# Nanobody variants against a halobacterial aminopeptidase

An asparagine on a helix, ringed by nanobody side chains, was the most distinctive residue of this site on an aminopeptidase from Halobacteria. All structures and binding outcomes here came from computation, and none was measured.

Target sequence: MSDDGTAPEGIDTDGLALTYEEHERLKSLLHGNRFRTIAYAERRYLVLGAGGDGDVADRRMRVYDRLESRPDATAFRLEDFELTPDELALWASLYEHLCDRATHVVLVVEDYEGGYVWEMGYLFHENVRGKVWVLKRTYDDEKTERTRYDNGMAASHLRLLENADRTHRWRDGDDLERALERVP

Starting nanobody: QVQLVESGGGLVQAGGSLRLSCAASGFTFKILAMHWYRQAPGKEREWVAAIIFGSGSTHYADSVKGRFTISRDNAKNTVYLQMNSLKPEDTAVYYCNVNYRDSRGYWKEYWGQGTQVTVSA

Co-folded model of the target and the binder:
Amino acid sequence: MSDDGTAPEGIDTDGLALTYEEHERLKSLLHGNRFRTIAYAERRYLVLGAGGDGDVADRRMRVYDRLESRPDATAFRLEDFELTPDELALWASLYEHLCDRATHVVLVVEDYEGGYVWEMGYLFHENVRGKVWVLKRTYDDEKTERTRYDNGMAASHLRLLENADRTHRWRDGDDLERALERVP
Amino acid sequence: QVQLVESGGGLVQAGGSLRLSCAASGFTFKILAMHWYRQAPGKEREWVAAIIFGSGSTHYADSVKGRFTISRDNAKNTVYLQMNSLKPEDTAVYYCNVNYRDSRGYWKEYWGQGTQVTVSA
């Protein structure tokens, strides 16, 4: 029972414009088994990158699997929480909570396309920026390299995140595995 | 067919011990973690313990630390909850929950049917 539009007890309205239903869903997710498992791991890897099917998704899944297998570690992705495309505000709030809980944010980059550009914006936040690791693909063909990374807006944002000590380049799946070994 | 079967519940005197088992079968997918939960009459379900399959680490609710031990038999996909120094407030239906990755790589969970534990004064 809410007194004439007063938000129910326990709803976090700070900084986010969530509906009551979205707040309740968020609370359920944050108190669920997945977040509990994340909270107990010493190393908590949030894996970002292009989703979907195909070779790109398979490579990102390999990064996820390798990180998940490390001692005292867990890896997680936004997809693990089964949000629908319509739940954009909830998605954004959950993403911020995942970034805050992560010890490492591992960004697997093969191009500057796709919808994860929004995800990159929160990575500039003071408490997150220092834990971003970038695994960025290098293409042997210069025209291909230019085409894949020729997006001025995304390139500008991503370059600010690409710290020389925490950006590792890779060309193929074997190189990706080696680059990943340099993520602590 | 995926199945998760708890066993080992029963009636025990305060101060006694029980060992619960949770056997997972039909999982051709990667199991990530298994949890125990419990629900006492008239109360909400509460988390008790977890074991993380990748790291082997174990975790406990404050109310059971030092008395309960979760363990795993790697050969059988079976998880145990050893409950020592049982108290009447431990009376509950105990549920096993498995976290696993399905064939498409999505995180999922599955619940058992529960096993009754009753601790008499």

Numbering runs sequentially along each chain, without an antibody scheme. That asparagine, target N33, met binder H35, Y37, N97, W107 and E109. Binder W47 and H59 lay against target Y40, while CDR3 reached target Y64, R77, D80 and E82. All mutations were in the binder, and the starting design was the first running best.

## 1. Positions 101 and 107

With R to S at position 101 and W to F at position 107, predicted binding was severely compromised, and no reliable pose emerged. In CDR3, R101 had hydrogen-bonded to target Y64, and W107 had packed against target N33, R34 and D80. Shrinking both probably removed too much support.

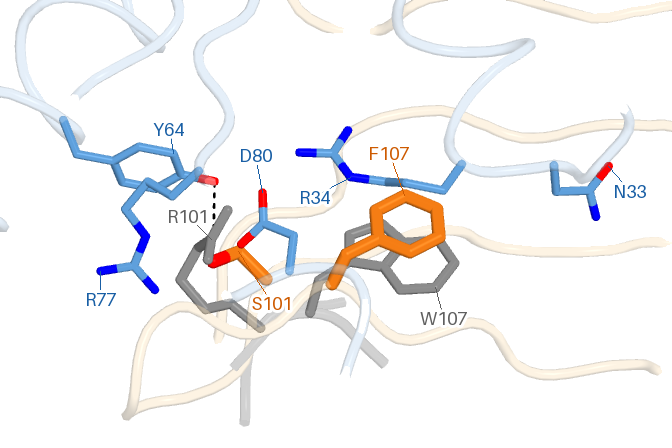
R101S and W107F near target N33, R34, Y64, R77 and D80, with old side chains gray, new ones orange and target residues blue. Dashes in these pictures mark polar contacts in a single prediction; the text counts only contacts that most of the models share.

## 2. Positions 32 and 99

The variant with L to D at position 32 and N to G at position 99 was predicted to bind about equally well, and was not kept. In CDR1, D32 replaced a glancing contact with target E68 by a nearby like charge. In CDR3, G99 gave up faint contacts with target N33 and T37. Neither original residue seemed to contribute much at this stage.

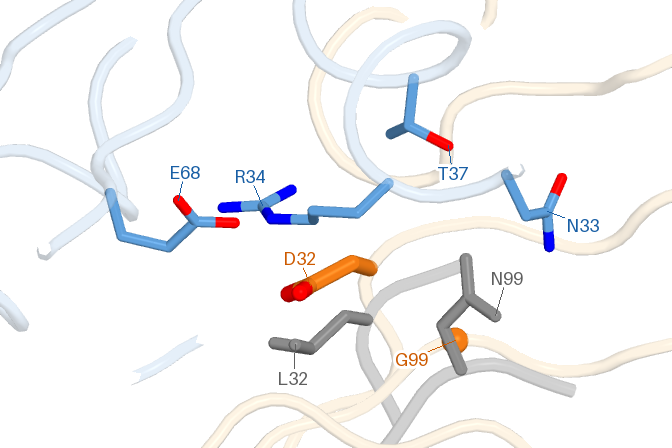
L32D and N99G near target N33, R34, T37 and E68.

## 3. Positions 57 and 99

S to P at position 57 with N to Y at position 99 seemed, by prediction, to bind far less strongly than the running best. The complex could not be placed with confidence. S57, in CDR2, had only grazed target D72, but proline may have distorted the loop, or tyrosine may have crowded target N33 and T37.

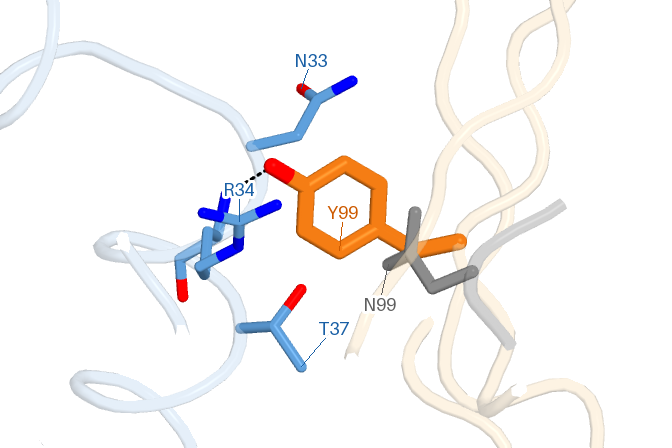
N99Y near target N33, R34 and T37.

## 4. Positions 35 and 107

H to L at position 35 and W to Y at position 107 impaired predicted binding. In CDR1, L35 only brushed target N33, where histidine had packed. Y107 stayed against target R34 and D80 and hydrogen-bonded to the R34 backbone, but left N33. A looser fit around that asparagine was a plausible cause.

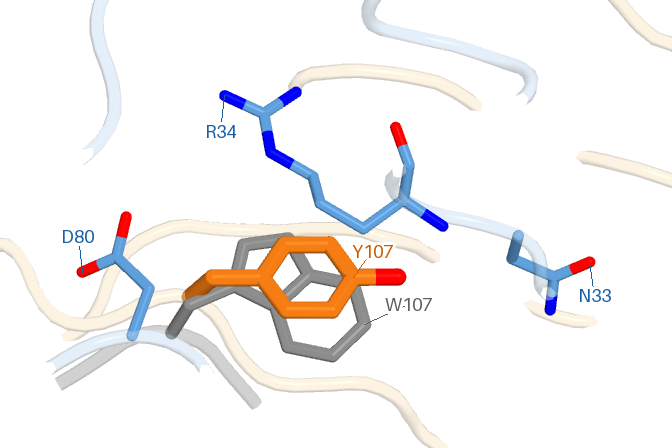
W107Y near target N33, R34 and D80.

## 5. Positions 99 and 105

The variant with N to D at position 99 and G to A at position 105 was predicted to bind worse. D99 still skimmed target N33 and T37. In CDR3, A105 kept the backbone hydrogen bond to target R77 and added packing on target M61. These contacts did not explain the decline.

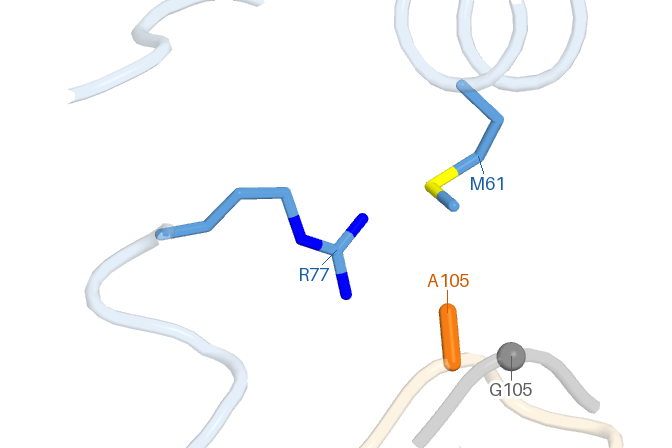
G105A near target M61 and R77.

## 6. Positions 55 and 108

S to T at position 55 with K to N at position 108 appeared to weaken modelled binding, leaving no trustworthy pose. S55, in CDR2, had lightly touched target P71 and D72. K108, in CDR3, had formed a salt bridge with target E82, which neutral asparagine could not replace.

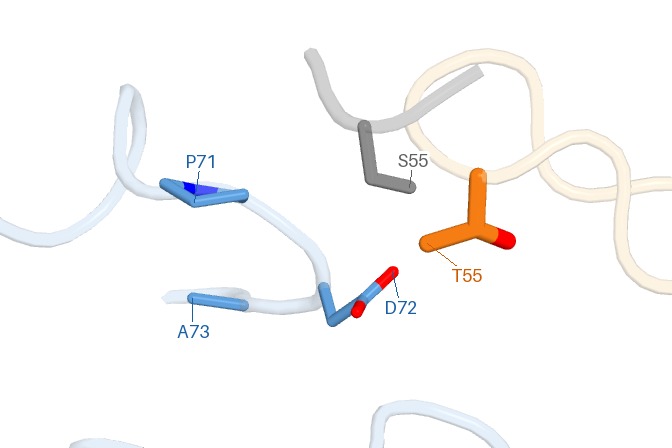
S55T near target P71, D72 and A73.

## 7. Positions 52 and 54

I to L at position 52 and G to K at position 54 improved predicted binding, and this CDR2 variant became the running best. Packing at 52 shifted from target T37 to Y40. Where glycine had made no lasting contact, K54 hydrogen-bonded to the backbone of target E68, R70 and A73 and packed on R70 and P71. Its amine plausibly suited the carbonyls exposed where a helix ends. Binder W107 also gained packing on target T37 and I38.

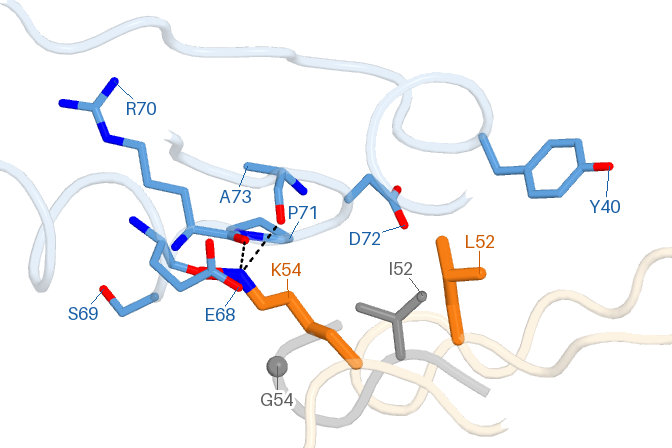
I52L and G54K near target Y40, E68, R70, P71 and A73.

## 8. Positions 33 and 54

The variant with A to N at position 33 and K to R at position 54 was expected to bind worse. The new CDR1 asparagine grazed target T37, as alanine had. R54 lost lysine's backbone hydrogen bonds and rested on target S69, while binder L52 left target Y40. Positive charge alone seemed insufficient, perhaps because the broad guanidinium fitted poorly.

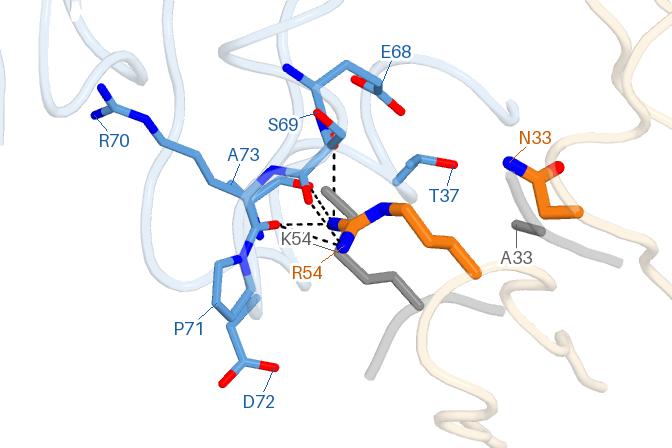
A33N and K54R near target T37, E68, S69, R70 and A73.

## 9. Positions 99 and 108

N to Y at position 99 with K to D at position 108 came out far weaker than the running best in prediction, without a dependable pose. Tyrosine again added bulk near target N33 and T37, and aspartate put a negative charge where lysine had paired with target E82. Either could have been responsible.

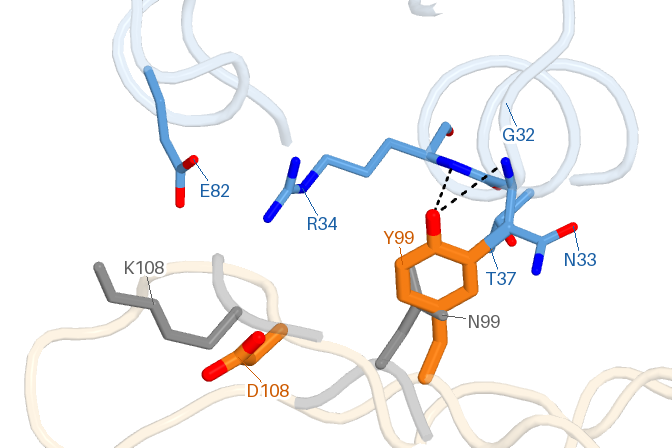
N99Y and K108D near target N33, R34, T37 and E82.

## 10. Positions 52 and 54

L to K at position 52 and K to L at position 54 compromised predicted binding. K52 traded packing on target Y40 for a salt bridge with target E68 and hydrogen bonds to T74 and the A73 backbone. L54 merely leaned on target S69, and binder R101 lost its hydrogen bond to target Y64. The relocated amine apparently could not compensate.

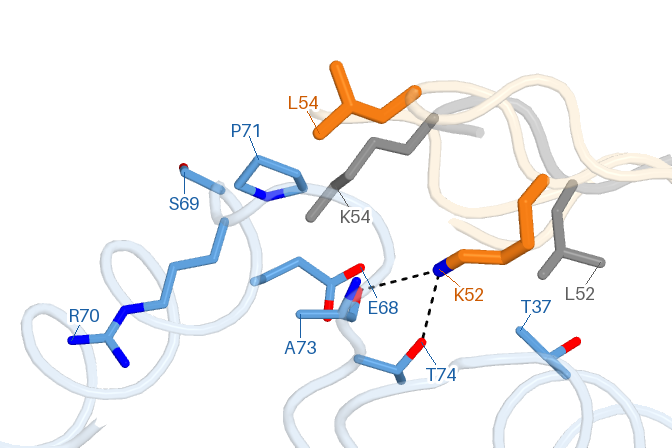
L52K and K54L near target E68, S69, R70, A73 and T74.

## 11. Positions 106 and 108

The variant with Y to F at position 106 and K to R at position 108 bound about equally in the model, so the running best stood. In CDR3, F106 packed on target R77 as tyrosine had, and R108 preserved the salt bridge with target E82. The hydroxyl looked dispensable, and either base seemed adequate.

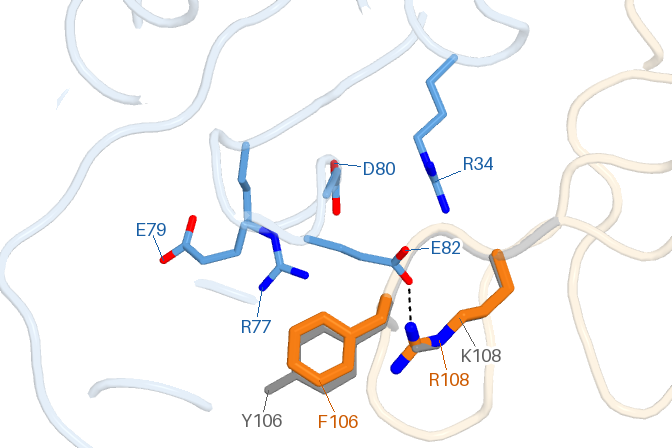
Y106F and K108R near target R77 and E82.

## 12. Positions 106 and 109

Y to I at position 106 with E to D at position 109 was predicted to bind more strongly, and became the running best. I106 let go of target R77. In CDR3, D109 retained glutamate's hydrogen bond to target N33 and salt bridge with target R34. Binder H35 and Y37 now bonded to the N33 backbone, replacing earlier hydrogen bonds from Y37 and N97, and binder K54 gained a salt bridge with target E68. The shorter acid may have allowed a better seating, though neither mutation was tested alone.

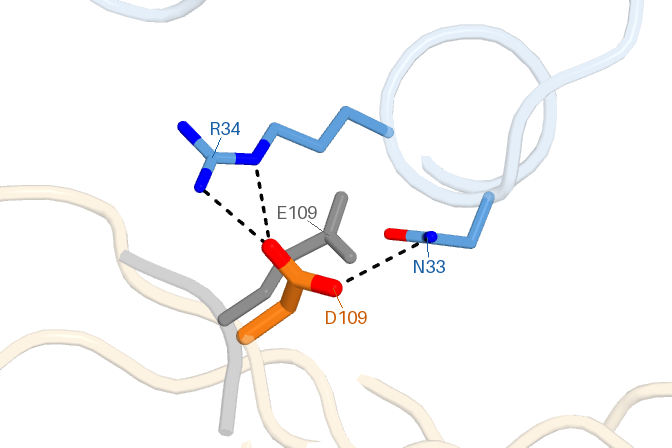
E109D near target N33 and R34.

## 13. Positions 29 and 101

F to G at position 29 and R to K at position 101 improved computed binding, and both were carried forward. Position 29, in CDR1, had no steady contact before or after. K101 kept arginine's packing on target Y64 and E68, adding a salt bridge with E68 and hydrogen bonds to Y64 and the target A75 backbone. That suggested a good fit for a compact amine, although an indirect effect of G29 remained possible.

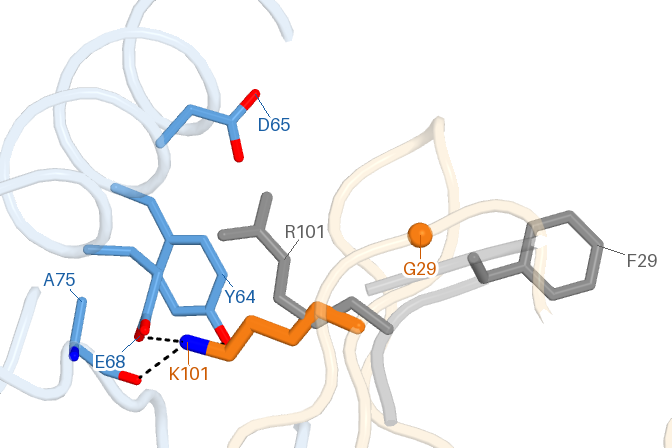
F29G and R101K near target Y64, E68 and A75.

## 14. Positions 54 and 109

The variant with K to V at position 54 and D to E at position 109 was predicted to bind much worse, and its pose was uncertain. Valine could supply neither lysine's backbone hydrogen bonds nor its salt bridge with target E68. Glutamate lengthened the acid paired with target R34.

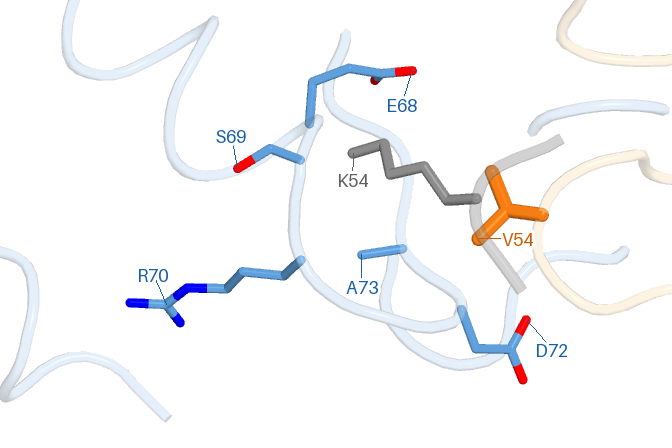
K54V near target E68, R70 and A73.

## 15. Positions 33 and 59

A to H at position 33 with H to V at position 59 seemed far weaker in the model, which found no convincing arrangement. Binder A33 had packed on target T37, possibly leaving no room for a ring. In CDR2, valine may have been too short to reach target Y40 as H59 had.

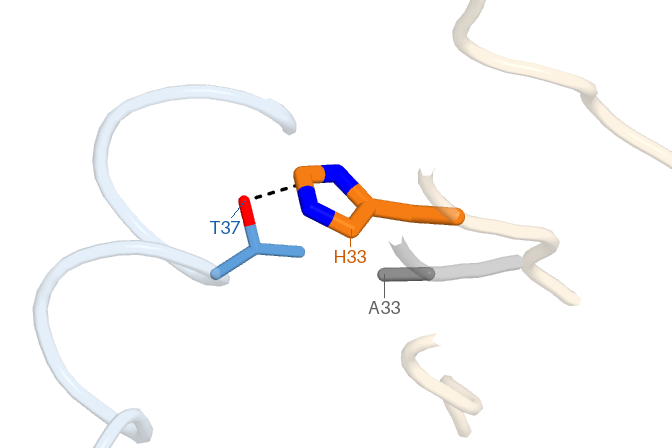
A33H near target T37.

## 16. Positions 99 and 101

N to Y at position 99 and K to H at position 101 sharply reduced predicted binding, with no credible pose. By now N99 hydrogen-bonded to target N33 and T37, contacts that a bulky ring would probably disrupt. Histidine, shorter and mostly neutral, was unlikely to match lysine's salt bridge with target E68.

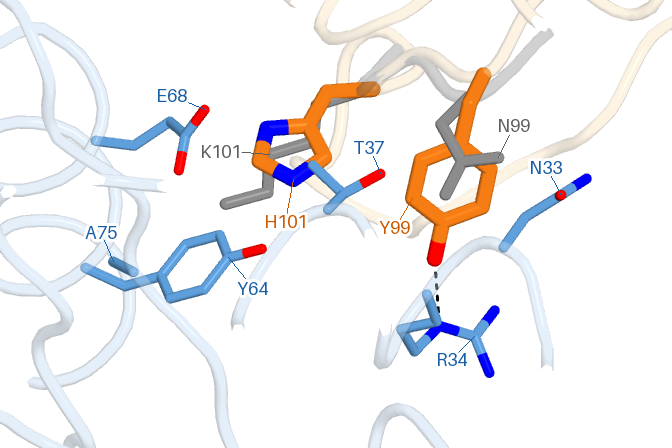
N99Y and K101H near target N33, T37, Y64, E68 and A75.

## 17. Positions 54 and 109

The variant with K to G at position 54 and D to E at position 109, both reversions, was expected to bind far worse. G54 lost lysine's contacts and only brushed target D72. E109 traded the salt bridge with target R34 for contacts with target N33, to which binder H35 and N99 lost hydrogen bonds. Binder K30 reached target E68, apparently without making up the loss.

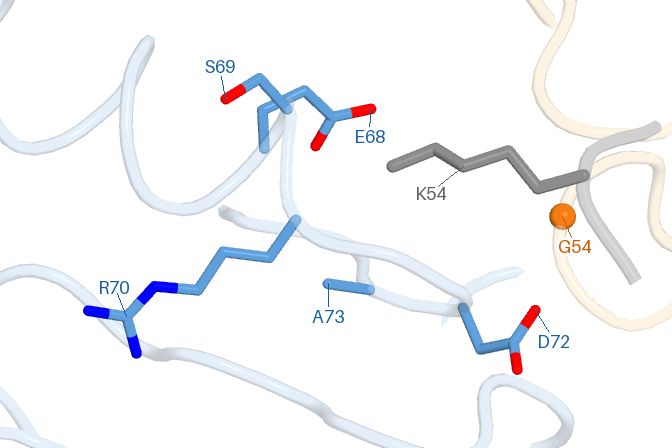
K54G near target E68, R70, D72 and A73.

## 18. Positions 35 and 107

H to L at position 35 with W to M at position 107 was predicted to bind far less strongly, and gave no reliable complex. Leucine could not reproduce histidine's hydrogen bonds to target T37 and the N33 backbone. Flexible methionine probably covered less of target R34, T37, I38, T74 and D80 than the broad indole had.

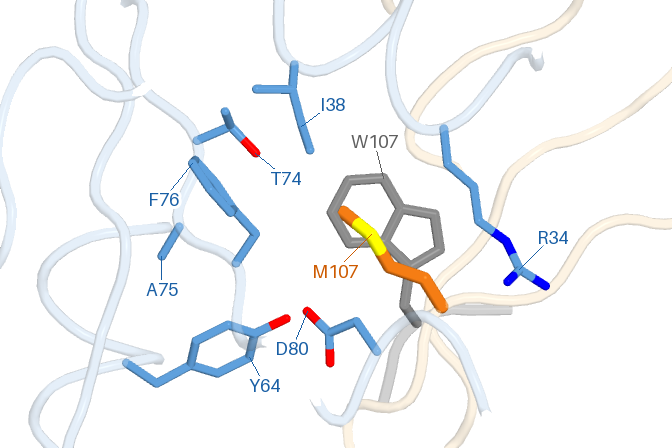
W107M near target R34, I38, T74 and D80.

## What the target wants

Variant 13 was the best overall, with a confident modelled interface and far better predicted binding than the start. It carried G29, L52, K54, K101, I106 and D109.

Final nanobody: QVQLVESGGGLVQAGGSLRLSCAASGFTGKILAMHWYRQAPGKEREWVAAILFKSGSTHYADSVKGRFTISRDNAKNTVYLQMNSLKPEDTAVYYCNVNYKDSRGIWKDYWGQGTQVTVSA

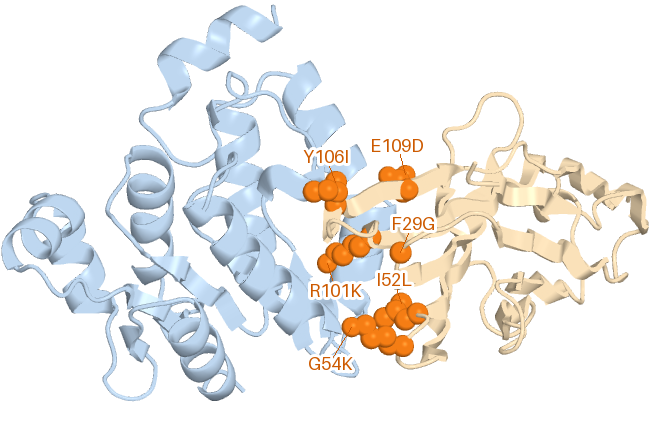
The final complex, with the target pale blue, the binder pale orange and side chains differing from the start as orange spheres.

The predictions favored hydrogen-bonding side chains around target N33, supplied by binder H35, Y37 and N99, with a short acid at 109 facing target R34. They favored lysines at 54 and 101, each pairing with target E68 and bonding to nearby target backbone. Packing came from tryptophan at 107, a small alanine at 33 against target T37, and binder W47, L52 and H59 against target Y40.

The predictions disfavored variants with tyrosine at 99, leucine at 35, smaller residues at 107, larger ones at 33, or arginine or uncharged residues in place of K54. Removing the positive charge at 108 also accompanied weaker predicted binding, although its salt bridge was absent from the final interface. Because mutations always came in pairs, each single-position preference remained an inference.